The target is a protein from Gammaproteobacteria annotated as a peptidase S1, and the sequence used here may represent just one of its domains.

Target sequence: MSLETRTFTLAALVSSGLLLGTGGAALAAKGGDASQQPNWMGTPLYETVELTSGFDDDPYTVDLDAGGDGSVDESLAPGCAGNINLEKPDVDLNYESGDYPLFITVNSSADTTLVVYGPEGRWYCNDDFGSSDPMVVFHNPQSGNYNIWVGVYEGSSNPDATLTFTEINPM

The binder is a nanobody of 112 residues, numbered sequentially along the chain and not by an antibody scheme.

Starting sequence: EVQLVESGGGLVQAGGSLRLSCVASGITISEKYMAWYRQPPGNERDWVATIFGDNIEYADSVKGRFTVSRDNAKNTLYLQMNSLEPEDTATYYCWDNDNRIWGQGTLVTVSS

In silico complex, binder last:
Amino acid sequence: MSLETRTFTLAALVSSGLLLGTGGAALAAKGGDASQQPNWMGTPLYETVELTSGFDDDPYTVDLDAGGDGSVDESLAPGCAGNINLEKPDVDLNYESGDYPLFITVNSSADTTLVVYGPEGRWYCNDDFGSSDPMVVFHNPQSGNYNIWVGVYEGSSNPDATLTFTEINPM
Amino acid sequence: EVQLVESGGGLVQAGGSLRLSCVASGITISEKYMAWYRQPPGNERDWVATIFGDNIEYADSVKGRFTVSRDNAKNTLYLQMNSLEPEDTATYYCWDNDNRIWGQGTLVTVSS
């Protein structure tokens, strides 16, 4: 597997949150200190989900209210947009990867957006500027901590949404 | 019952081309989420490309050199590999996401 090697040094990795101020053992690559980045270290608003690749309860869903008082744009990563809670994720996923891709998607009657911070310290975003719900696909997911925000593209509402984790293409 | 059978691998010099085939049986592959992965010797399996309907995505390492296509009449997924590099040496696998089925793989060796 070829990951772009950044200047981050992987120290001997142990549990989340205590590894040099970042998440668990596989998460030592997480870092960055952009003053306007969503706070991935915040306690998730709704749930910390634990999944191992091949999980029987596929798809796994979390019902939540989308949105928040802060905003993101493409300065964070390509496809980023919308209003989210900048102080904490909506959901954390602790994922043990295997041979399957990981799909993260949102279903809502409202125009939602999706922001994910991966265990390797990269931001992934998608919105539904088109006719489809947002989705982020990890074709070769890493094991570790994923931080997920479900935003709204515009407006100040907090509409109902369903966040889905699946290893089978939901489309 | 569902089977994916890859073929077309072999030994090729750097800069050369190969076309891999993945013949499906027990399913119809049209419009399905299908993918190519590869496993370099001694390494983990890496994603190469995905096709779903008319949408095609490529890993950055192969973009511009590899092309995925699908022949619905032959129920076959193809991977055209051009400008091959020694780093492309791997066993290439076809993947059917809906049924979670891998093919047996076909070995591609690119010599410098």

The site on the target is made largely of loops, including those bearing Tyr100, His139 and Asn169, together with a few strand residues such as Phe103. Every structure and every effect on binding described here is predicted by computer, not measured. Each round mutates the baseline, meaning the best design so far, and is judged against it.

## Round 1: Position 52

The first mutation is phenylalanine 52 to glycine, in the binder's CDR2, where the ring rests against the target's Asn169 and Met171. Predicted binding is reduced, and the starting design remains the baseline. The variant cannot be placed reliably on the target, probably because glycine leaves nothing to cover those two residues.

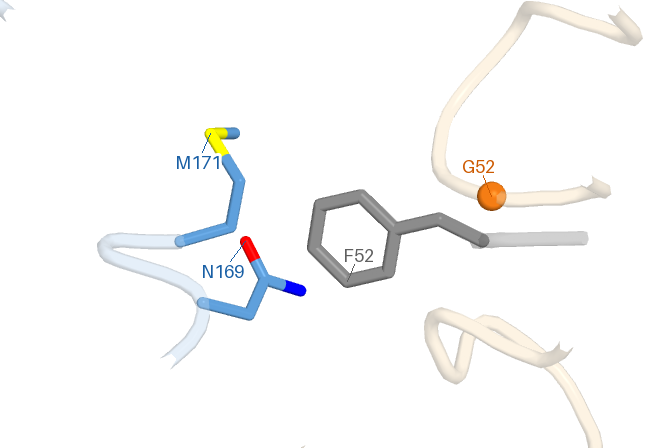
Phenylalanine 52 to glycine beside the target's Asn169 and Met171, with the old side chain in gray, the new residue in orange and the target's residues in blue. The close-ups each come from a single predicted structure, whose polar contacts are dashed; a bond that most other predictions lack is treated as absent in the text.

## Round 2: Position 100

In CDR3, the binder's arginine 100 is changed to proline. The arginine forms a salt bridge with the target's Asp58 and lies along the target's Tyr100 and Ile168. Predicted affinity falls sharply, and the mutation is dropped. No dependable complex emerges; proline lacks both the charge and the reach of arginine, and may also constrain the loop.

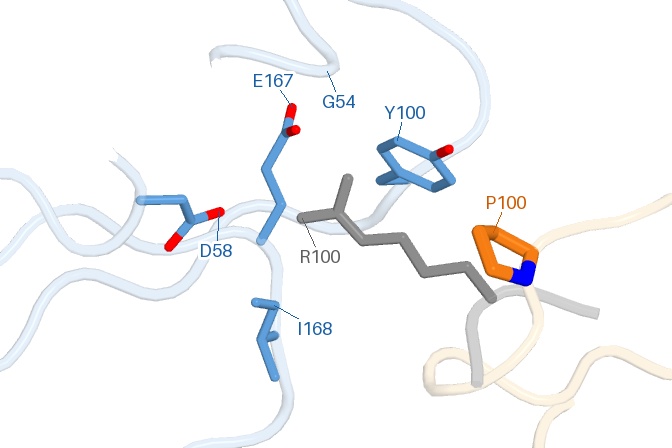
Arginine 100 to proline, with the target's Asp58, Tyr100, Glu167 and Ile168.

## Round 3: Positions 52 and 97

This round pairs phenylalanine 52 to leucine with asparagine 97 to phenylalanine. The binder's Phe52 covers the target's Asn169 and Met171, while Asn97, in CDR3, touches the target's Phe103 and hydrogen-bonds to the backbone of Glu167 and Asn169. The pair comes out far behind in the prediction, and neither is kept. The binding geometry becomes uncertain. A phenyl ring cannot make the asparagine's hydrogen bonds, but the leucine may share responsibility.

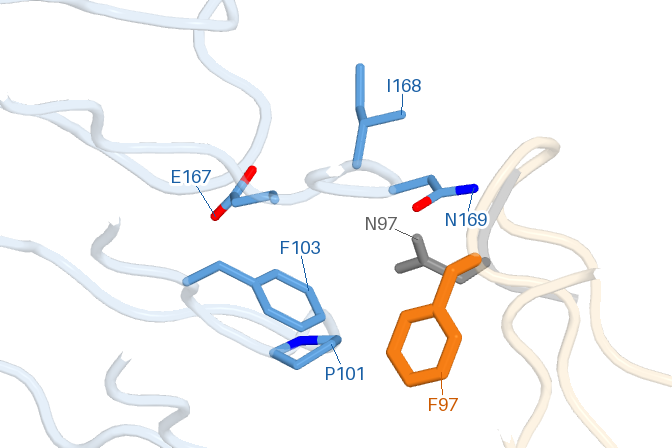
Asparagine 97 to phenylalanine, with the target's Phe103, Glu167 and Asn169.

## Round 4: Position 100

The binder's Arg100, which reaches the target's Asp58, Tyr100 and Ile168, is mutated again, this time arginine 100 to valine. By the model, the variant is much less likely to bind, so the baseline stands. Its position on the target is unresolved. Since valine restricts the backbone less than proline does, the loss of a long, charged side chain is the simpler explanation for both results.

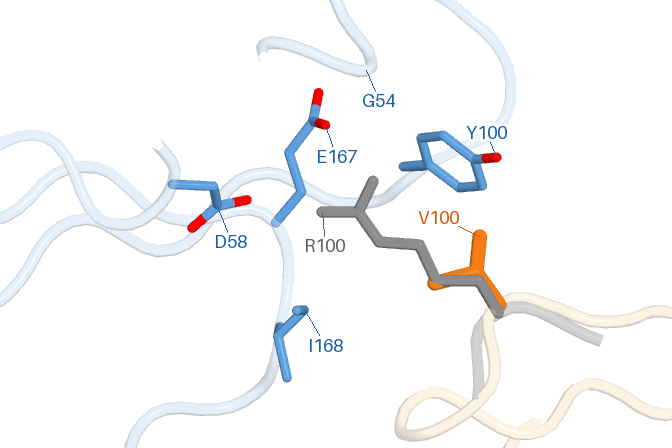
Arginine 100 to valine, overlaid on the earlier complex near the target's Asp58, Tyr100 and Ile168.

## Round 5: Position 33

The next mutation is tyrosine 33 to lysine, in CDR1. The tyrosine contacts the target's Phe103 and Asn169 and forms a hydrogen bond with His139. The variant is greatly inferior by the score and is set aside. With no credible arrangement to inspect, the likely reason is that a thin, charged chain substitutes poorly for a ring beside the target's Phe103.

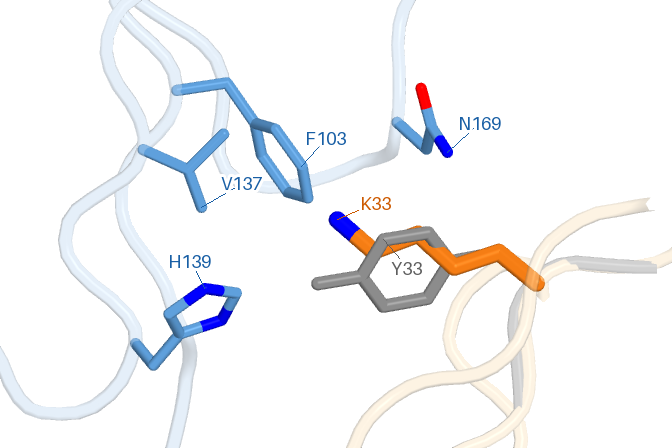
Tyrosine 33 to lysine, overlaid on the earlier complex near the target's Phe103, His139 and Asn169.

## Round 6: Position 33

The same residue, set among the target's Phe103, His139 and Asn169, now goes from tyrosine 33 to arginine. Predicted binding is strongly reduced, and the tyrosine stays. Again the model finds no trustworthy fit. Arginine has a flat end group and can donate hydrogen bonds, but these apparently do not compensate for placing a charge on a partly nonpolar surface.

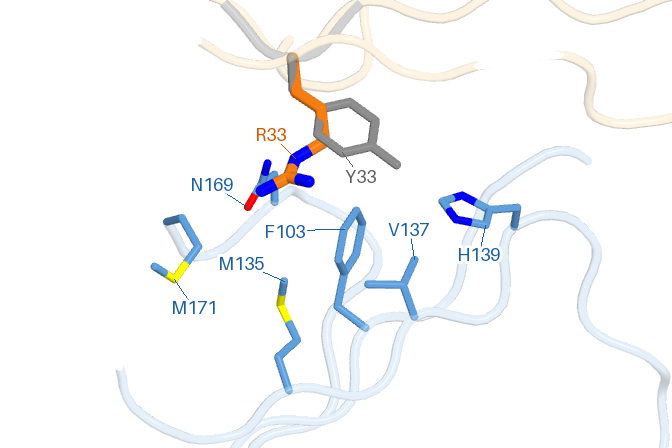
Tyrosine 33 to arginine, overlaid on the earlier complex near the target's Phe103, Val137, His139 and Asn169.

## Round 7: Positions 33 and 55

Tyrosine 33 to tryptophan is combined with asparagine 55 to phenylalanine. The binder's Tyr33 meets the target's Phe103, His139 and Asn169, whereas Asn55, in CDR2, has no lasting contact. Predicted affinity rises greatly, and the double mutant becomes the baseline.

Trp33 gives up the hydrogen bond to the target's His139 but keeps Phe103 and Asn169 and extends to Phe129 and Val137. The binder's Phe55 also settles against Phe129. Burying more nonpolar surface plausibly explains the gain, although it cannot be divided between the two mutations.

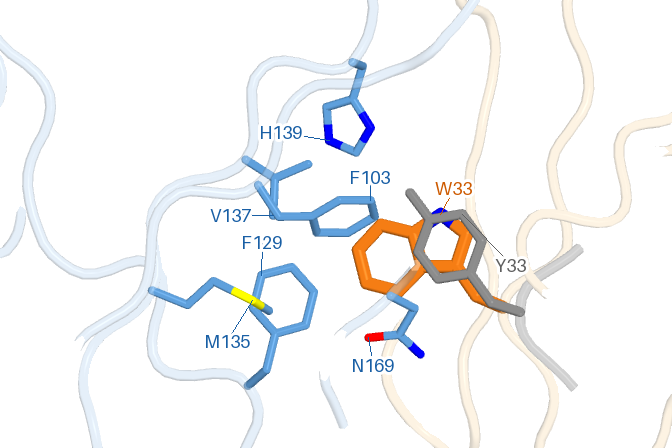
Tyrosine 33 to tryptophan, with the target's Phe103, Phe129, Val137, His139 and Asn169.

## Round 8: Position 57

Glutamate 57 to lysine reverses the charge of a CDR2 residue that hydrogen-bonds to the target's His139. The variant comes out far behind in the prediction and is discarded. It has no well-defined placement. Glutamate can accept a hydrogen bond from histidine, whereas charged lysine can only donate one, which may not suit this histidine.

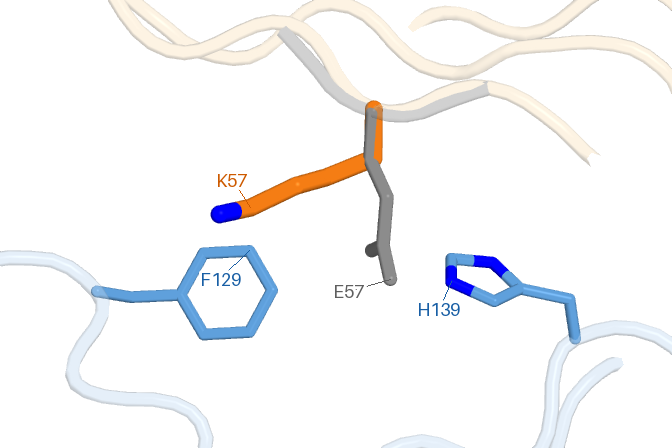
Glutamate 57 to lysine, overlaid on the earlier complex near the target's Phe129 and His139.

## Round 9: Positions 33 and 50

Here the mutations are tryptophan 33 to threonine and threonine 50 to glutamate. The binder's Trp33 spans the target's Phe103, Phe129, Val137 and Asn169, and Thr50, in CDR2, sits against His139. Binding is much less likely by the model, so both original residues remain. No convincing complex forms. Removing the large ring could be enough to cause this, and the effect of the added charge is not separable.

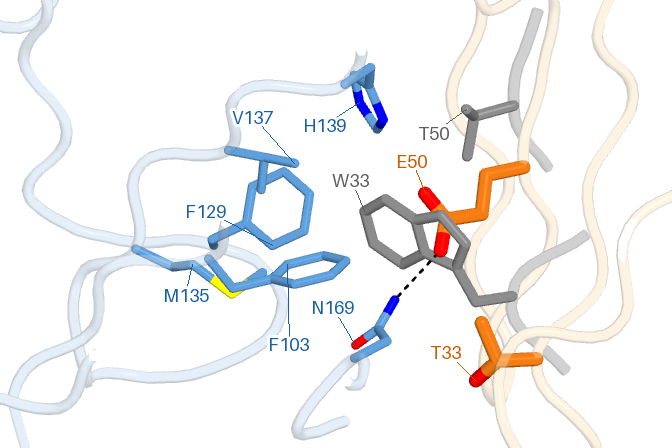
Tryptophan 33 to threonine and threonine 50 to glutamate, with the target's Phe103, Phe129, Val137 and His139.

## Round 10: Position 95

Tryptophan 95 to isoleucine alters a CDR3 residue lying against the target's Tyr100 and Pro101. Predicted binding is essentially unchanged, and the baseline is retained.

Ile95 makes no consistent contact. The binder's Asn97 shifts onto the target's Pro101, losing Phe103 and its hydrogen bond to the Asn169 backbone, while the framework's Arg45 gains a salt bridge with the target's Asp99. These adjustments may offset the missing ring.

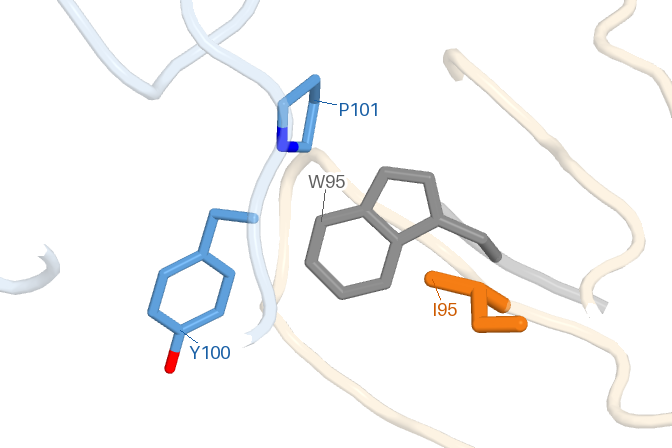
Tryptophan 95 to isoleucine, with the target's Tyr100 and Pro101.

## Round 11: Position 50

The binder's contact with the target's His139 is varied through threonine 50 to leucine. Predicted affinity holds about level, and the mutation is not carried forward. Leucine leans on the same histidine, and the binder's Trp47 gains a hydrogen bond, involving backbone, with the target's Asn140. The threonine's hydroxyl thus appears dispensable.

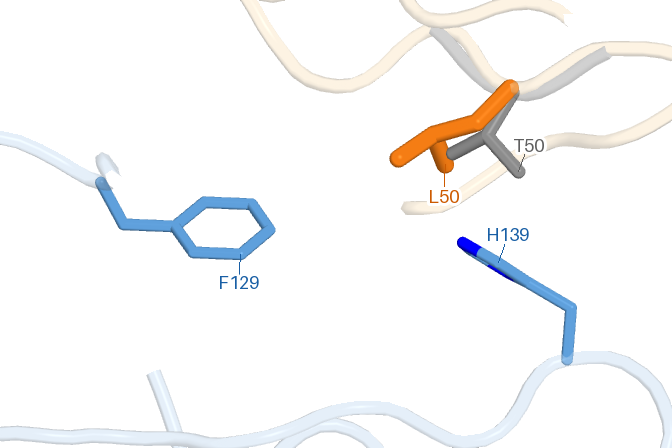
Threonine 50 to leucine near the target's Phe129 and His139, with the earlier binder overlaid on the new complex.

## Round 12: Position 33

Tryptophan 33 to asparagine replaces the ring that covers the target's Phe103, Phe129, Val137 and Asn169. The result is far inferior by the score, and Trp33 is kept. The model cannot settle on a binding mode. As this small polar residue fares poorly alone, like the two basic ones, the position seems to need a broad aromatic face.

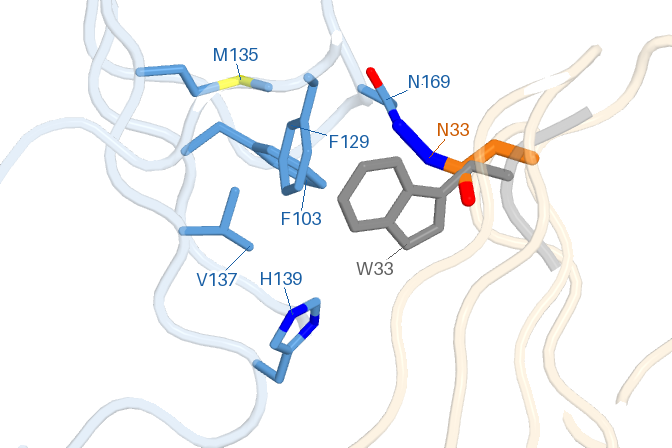
Tryptophan 33 to asparagine, with the target's Phe103, Phe129, Val137 and Asn169.

## Round 13: Position 100

The binder next receives arginine 100 to phenylalanine. In the current baseline, the arginine forms salt bridges with the target's Asp58 and Glu167 and runs alongside the target's Tyr100 and Ile168. Predicted affinity drops steeply, leaving the baseline as it is. The variant's placement is unreliable. Bulk alone seems insufficient, and the absence of positive charge is common to all three substitutions here.

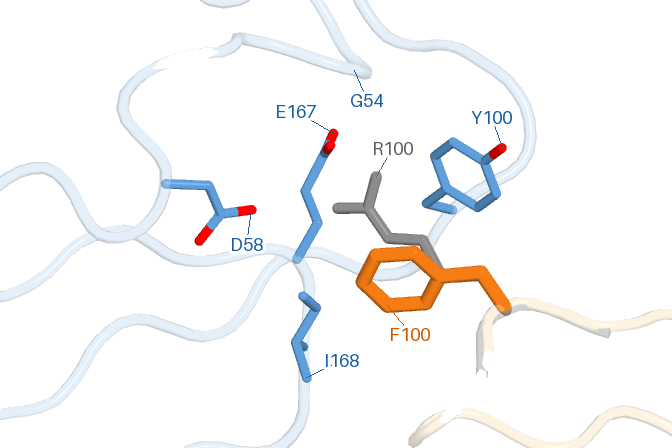
Arginine 100 to phenylalanine, overlaid on the earlier complex near the target's Asp58, Tyr100, Glu167 and Ile168.

## Round 14: Position 53

Glycine 53 to arginine adds a side chain at a CDR2 position with no regular target contact. The variant comes out ahead in the prediction and is adopted as the baseline.

Arg53 only grazes the target's Met171. The binder's Glu57 now touches the target's Phe129 but also approaches the similarly charged Asp127. These contacts do not clearly account for the gain.

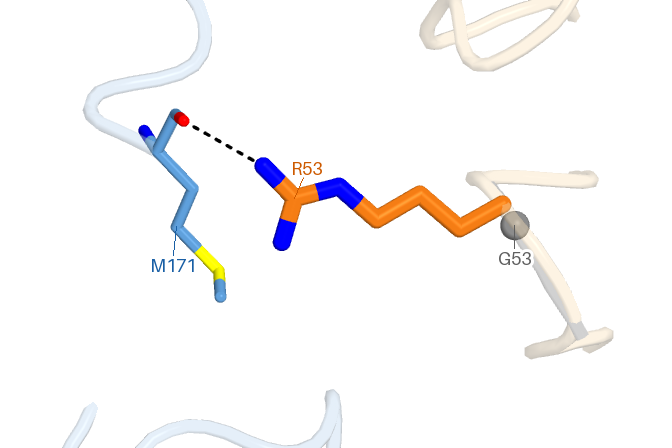
Glycine 53 to arginine, with the target's Met171.

## Round 15: Positions 50 and 52

Threonine 50 to arginine is made together with phenylalanine 52 to isoleucine. At this stage the binder's Thr50 touches and hydrogen-bonds to the target's His139, and Phe52 contacts Phe129, Asn169 and Met171. Predicted binding is greatly reduced, and neither mutation is retained. The complex is left ill-defined. Arginine may crowd the histidine, isoleucine may cover too little of the ring's footprint, or both.

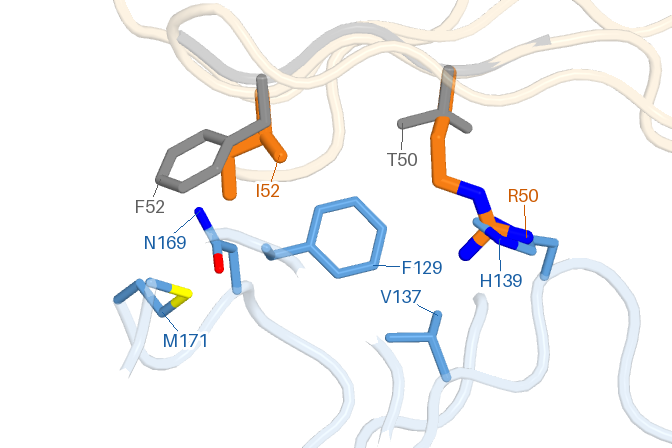
Threonine 50 to arginine and phenylalanine 52 to isoleucine, overlaid on the earlier complex near the target's Phe129, His139, Asn169 and Met171.

## Round 16: Position 95

Tryptophan 95 to tyrosine exchanges the binder's ring beside the target's Tyr100 and Pro101. This design is more likely to bind, by the model, and becomes the baseline.

Tyr95 keeps both contacts. The binder's Trp33 reaches the target's Met135, its Asp98 touches and hydrogen-bonds to Asn169, and its Glu57 is no longer close to Asp127. A smaller ring may let the interface settle while preserving the contacts that isoleucine loses.

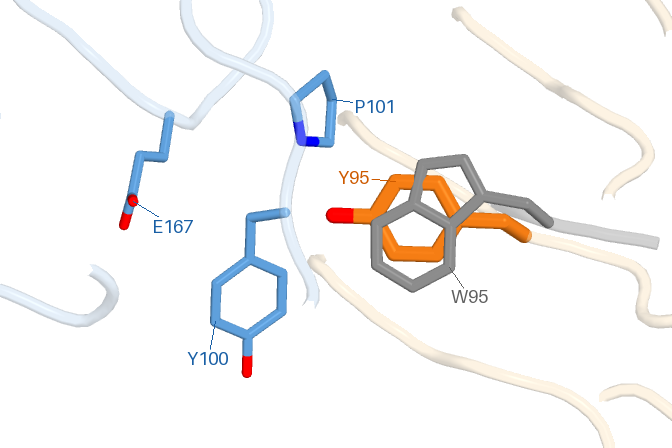
Tryptophan 95 to tyrosine, with the target's Tyr100, Pro101 and Glu167.

## Round 17: Positions 97 and 98

Two neighbors in CDR3 change together: asparagine 97 to leucine and aspartate 98 to tyrosine. Asn97 touches the target's Phe103 and hydrogen-bonds to the Glu167 backbone, while Asp98 engages the target's Asn169. The variant is much inferior by the score and is abandoned. It yields no secure placement. Lost hydrogen bonds are a plausible cause, as in round 3, but neither round isolates position 97.

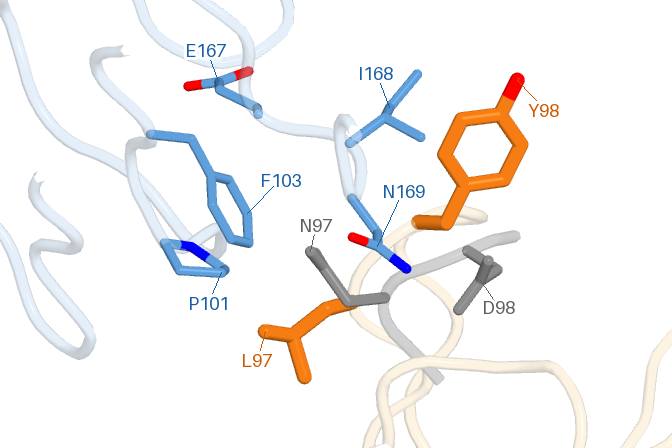
Asparagine 97 to leucine and aspartate 98 to tyrosine, overlaid on the earlier complex near the target's Phe103, Glu167 and Asn169.

## Round 18: Position 98

Aspartate 98 to glutamate lengthens the binder residue that touches and hydrogen-bonds to the target's Asn169. Predicted binding is improved, and the mutation is kept.

Glu98 leaves Asn169 and merely brushes the target's Ile168. The binder's Arg45 gains a salt bridge with the target's Asp99, Trp33 trades Met135 for His139, and Glu57 again nears Asp127. The gain may come from this wider adjustment, since the glutamate's own contact does not explain it.

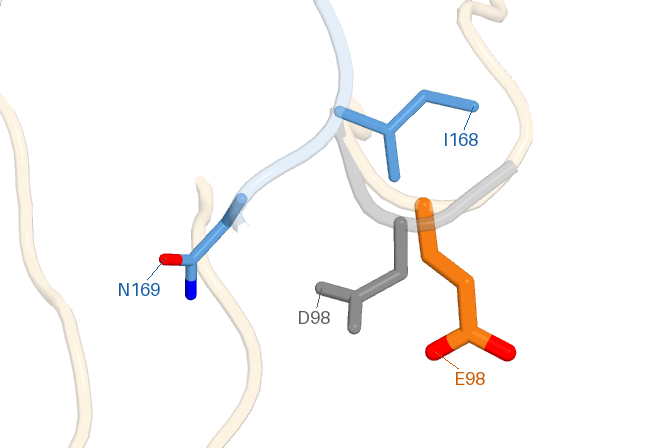
Aspartate 98 to glutamate, with the target's Ile168 and Asn169.

## What the predictions favor

The best design is the one from round 18, which carries Trp33, Arg53, Phe55, Tyr95 and Glu98. It comes out far ahead of the starting design in the prediction, and its interface is modelled with confidence.

Final sequence: EVQLVESGGGLVQAGGSLRLSCVASGITISEKWMAWYRQPPGNERDWVATIFRDFIEYADSVKGRFTVSRDNAKNTLYLQMNSLEPEDTATYYCYDNENRIWGQGTLVTVSS

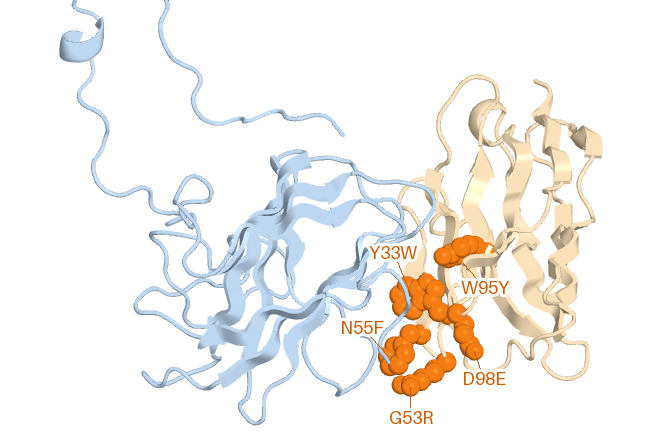
The whole final complex, with the target in pale blue, the binder in pale orange and the side chains that differ from the start as orange spheres.

The predictions favor aromatic coverage of the target's Phe103, Phe129, Val137, Asn169 and Met171, supplied by the binder's Trp33, Phe52 and Phe55, with the caveat that Phe55 is never tested alone. Beside the target's Tyr100 and Pro101, tyrosine is preferred at binder position 95, although the ring there is not essential.

Polar contacts surround this patch. Binder position 100 favors arginine, which in the final model pairs with the target's Glu167 and lies along the target's Tyr100 and Ile168. The binder's Asn97 hydrogen-bonds to the backbone of Glu167 and Asn169, and its Arg45 and Trp102 engage the target's Asp99. The target's His139 is enclosed by the binder's Trp33, Tyr37, Trp47, Thr50 and Glu57; position 50 tolerates leucine, while position 57 favors glutamate over lysine despite the nearby Asp127. Arg53, which ultimately hydrogen-bonds to the target's Met171 backbone, and Glu98 are favored for less clear reasons.

The predictions argue against basic or small polar residues at binder position 33, glycine at 52, a charge reversal at 57 and nonpolar replacements at 100. With less certainty, because they appear only in paired mutations, they also disfavor charged residues at 50, aliphatic ones at 52, nonpolar ones at 97 and tyrosine at 98.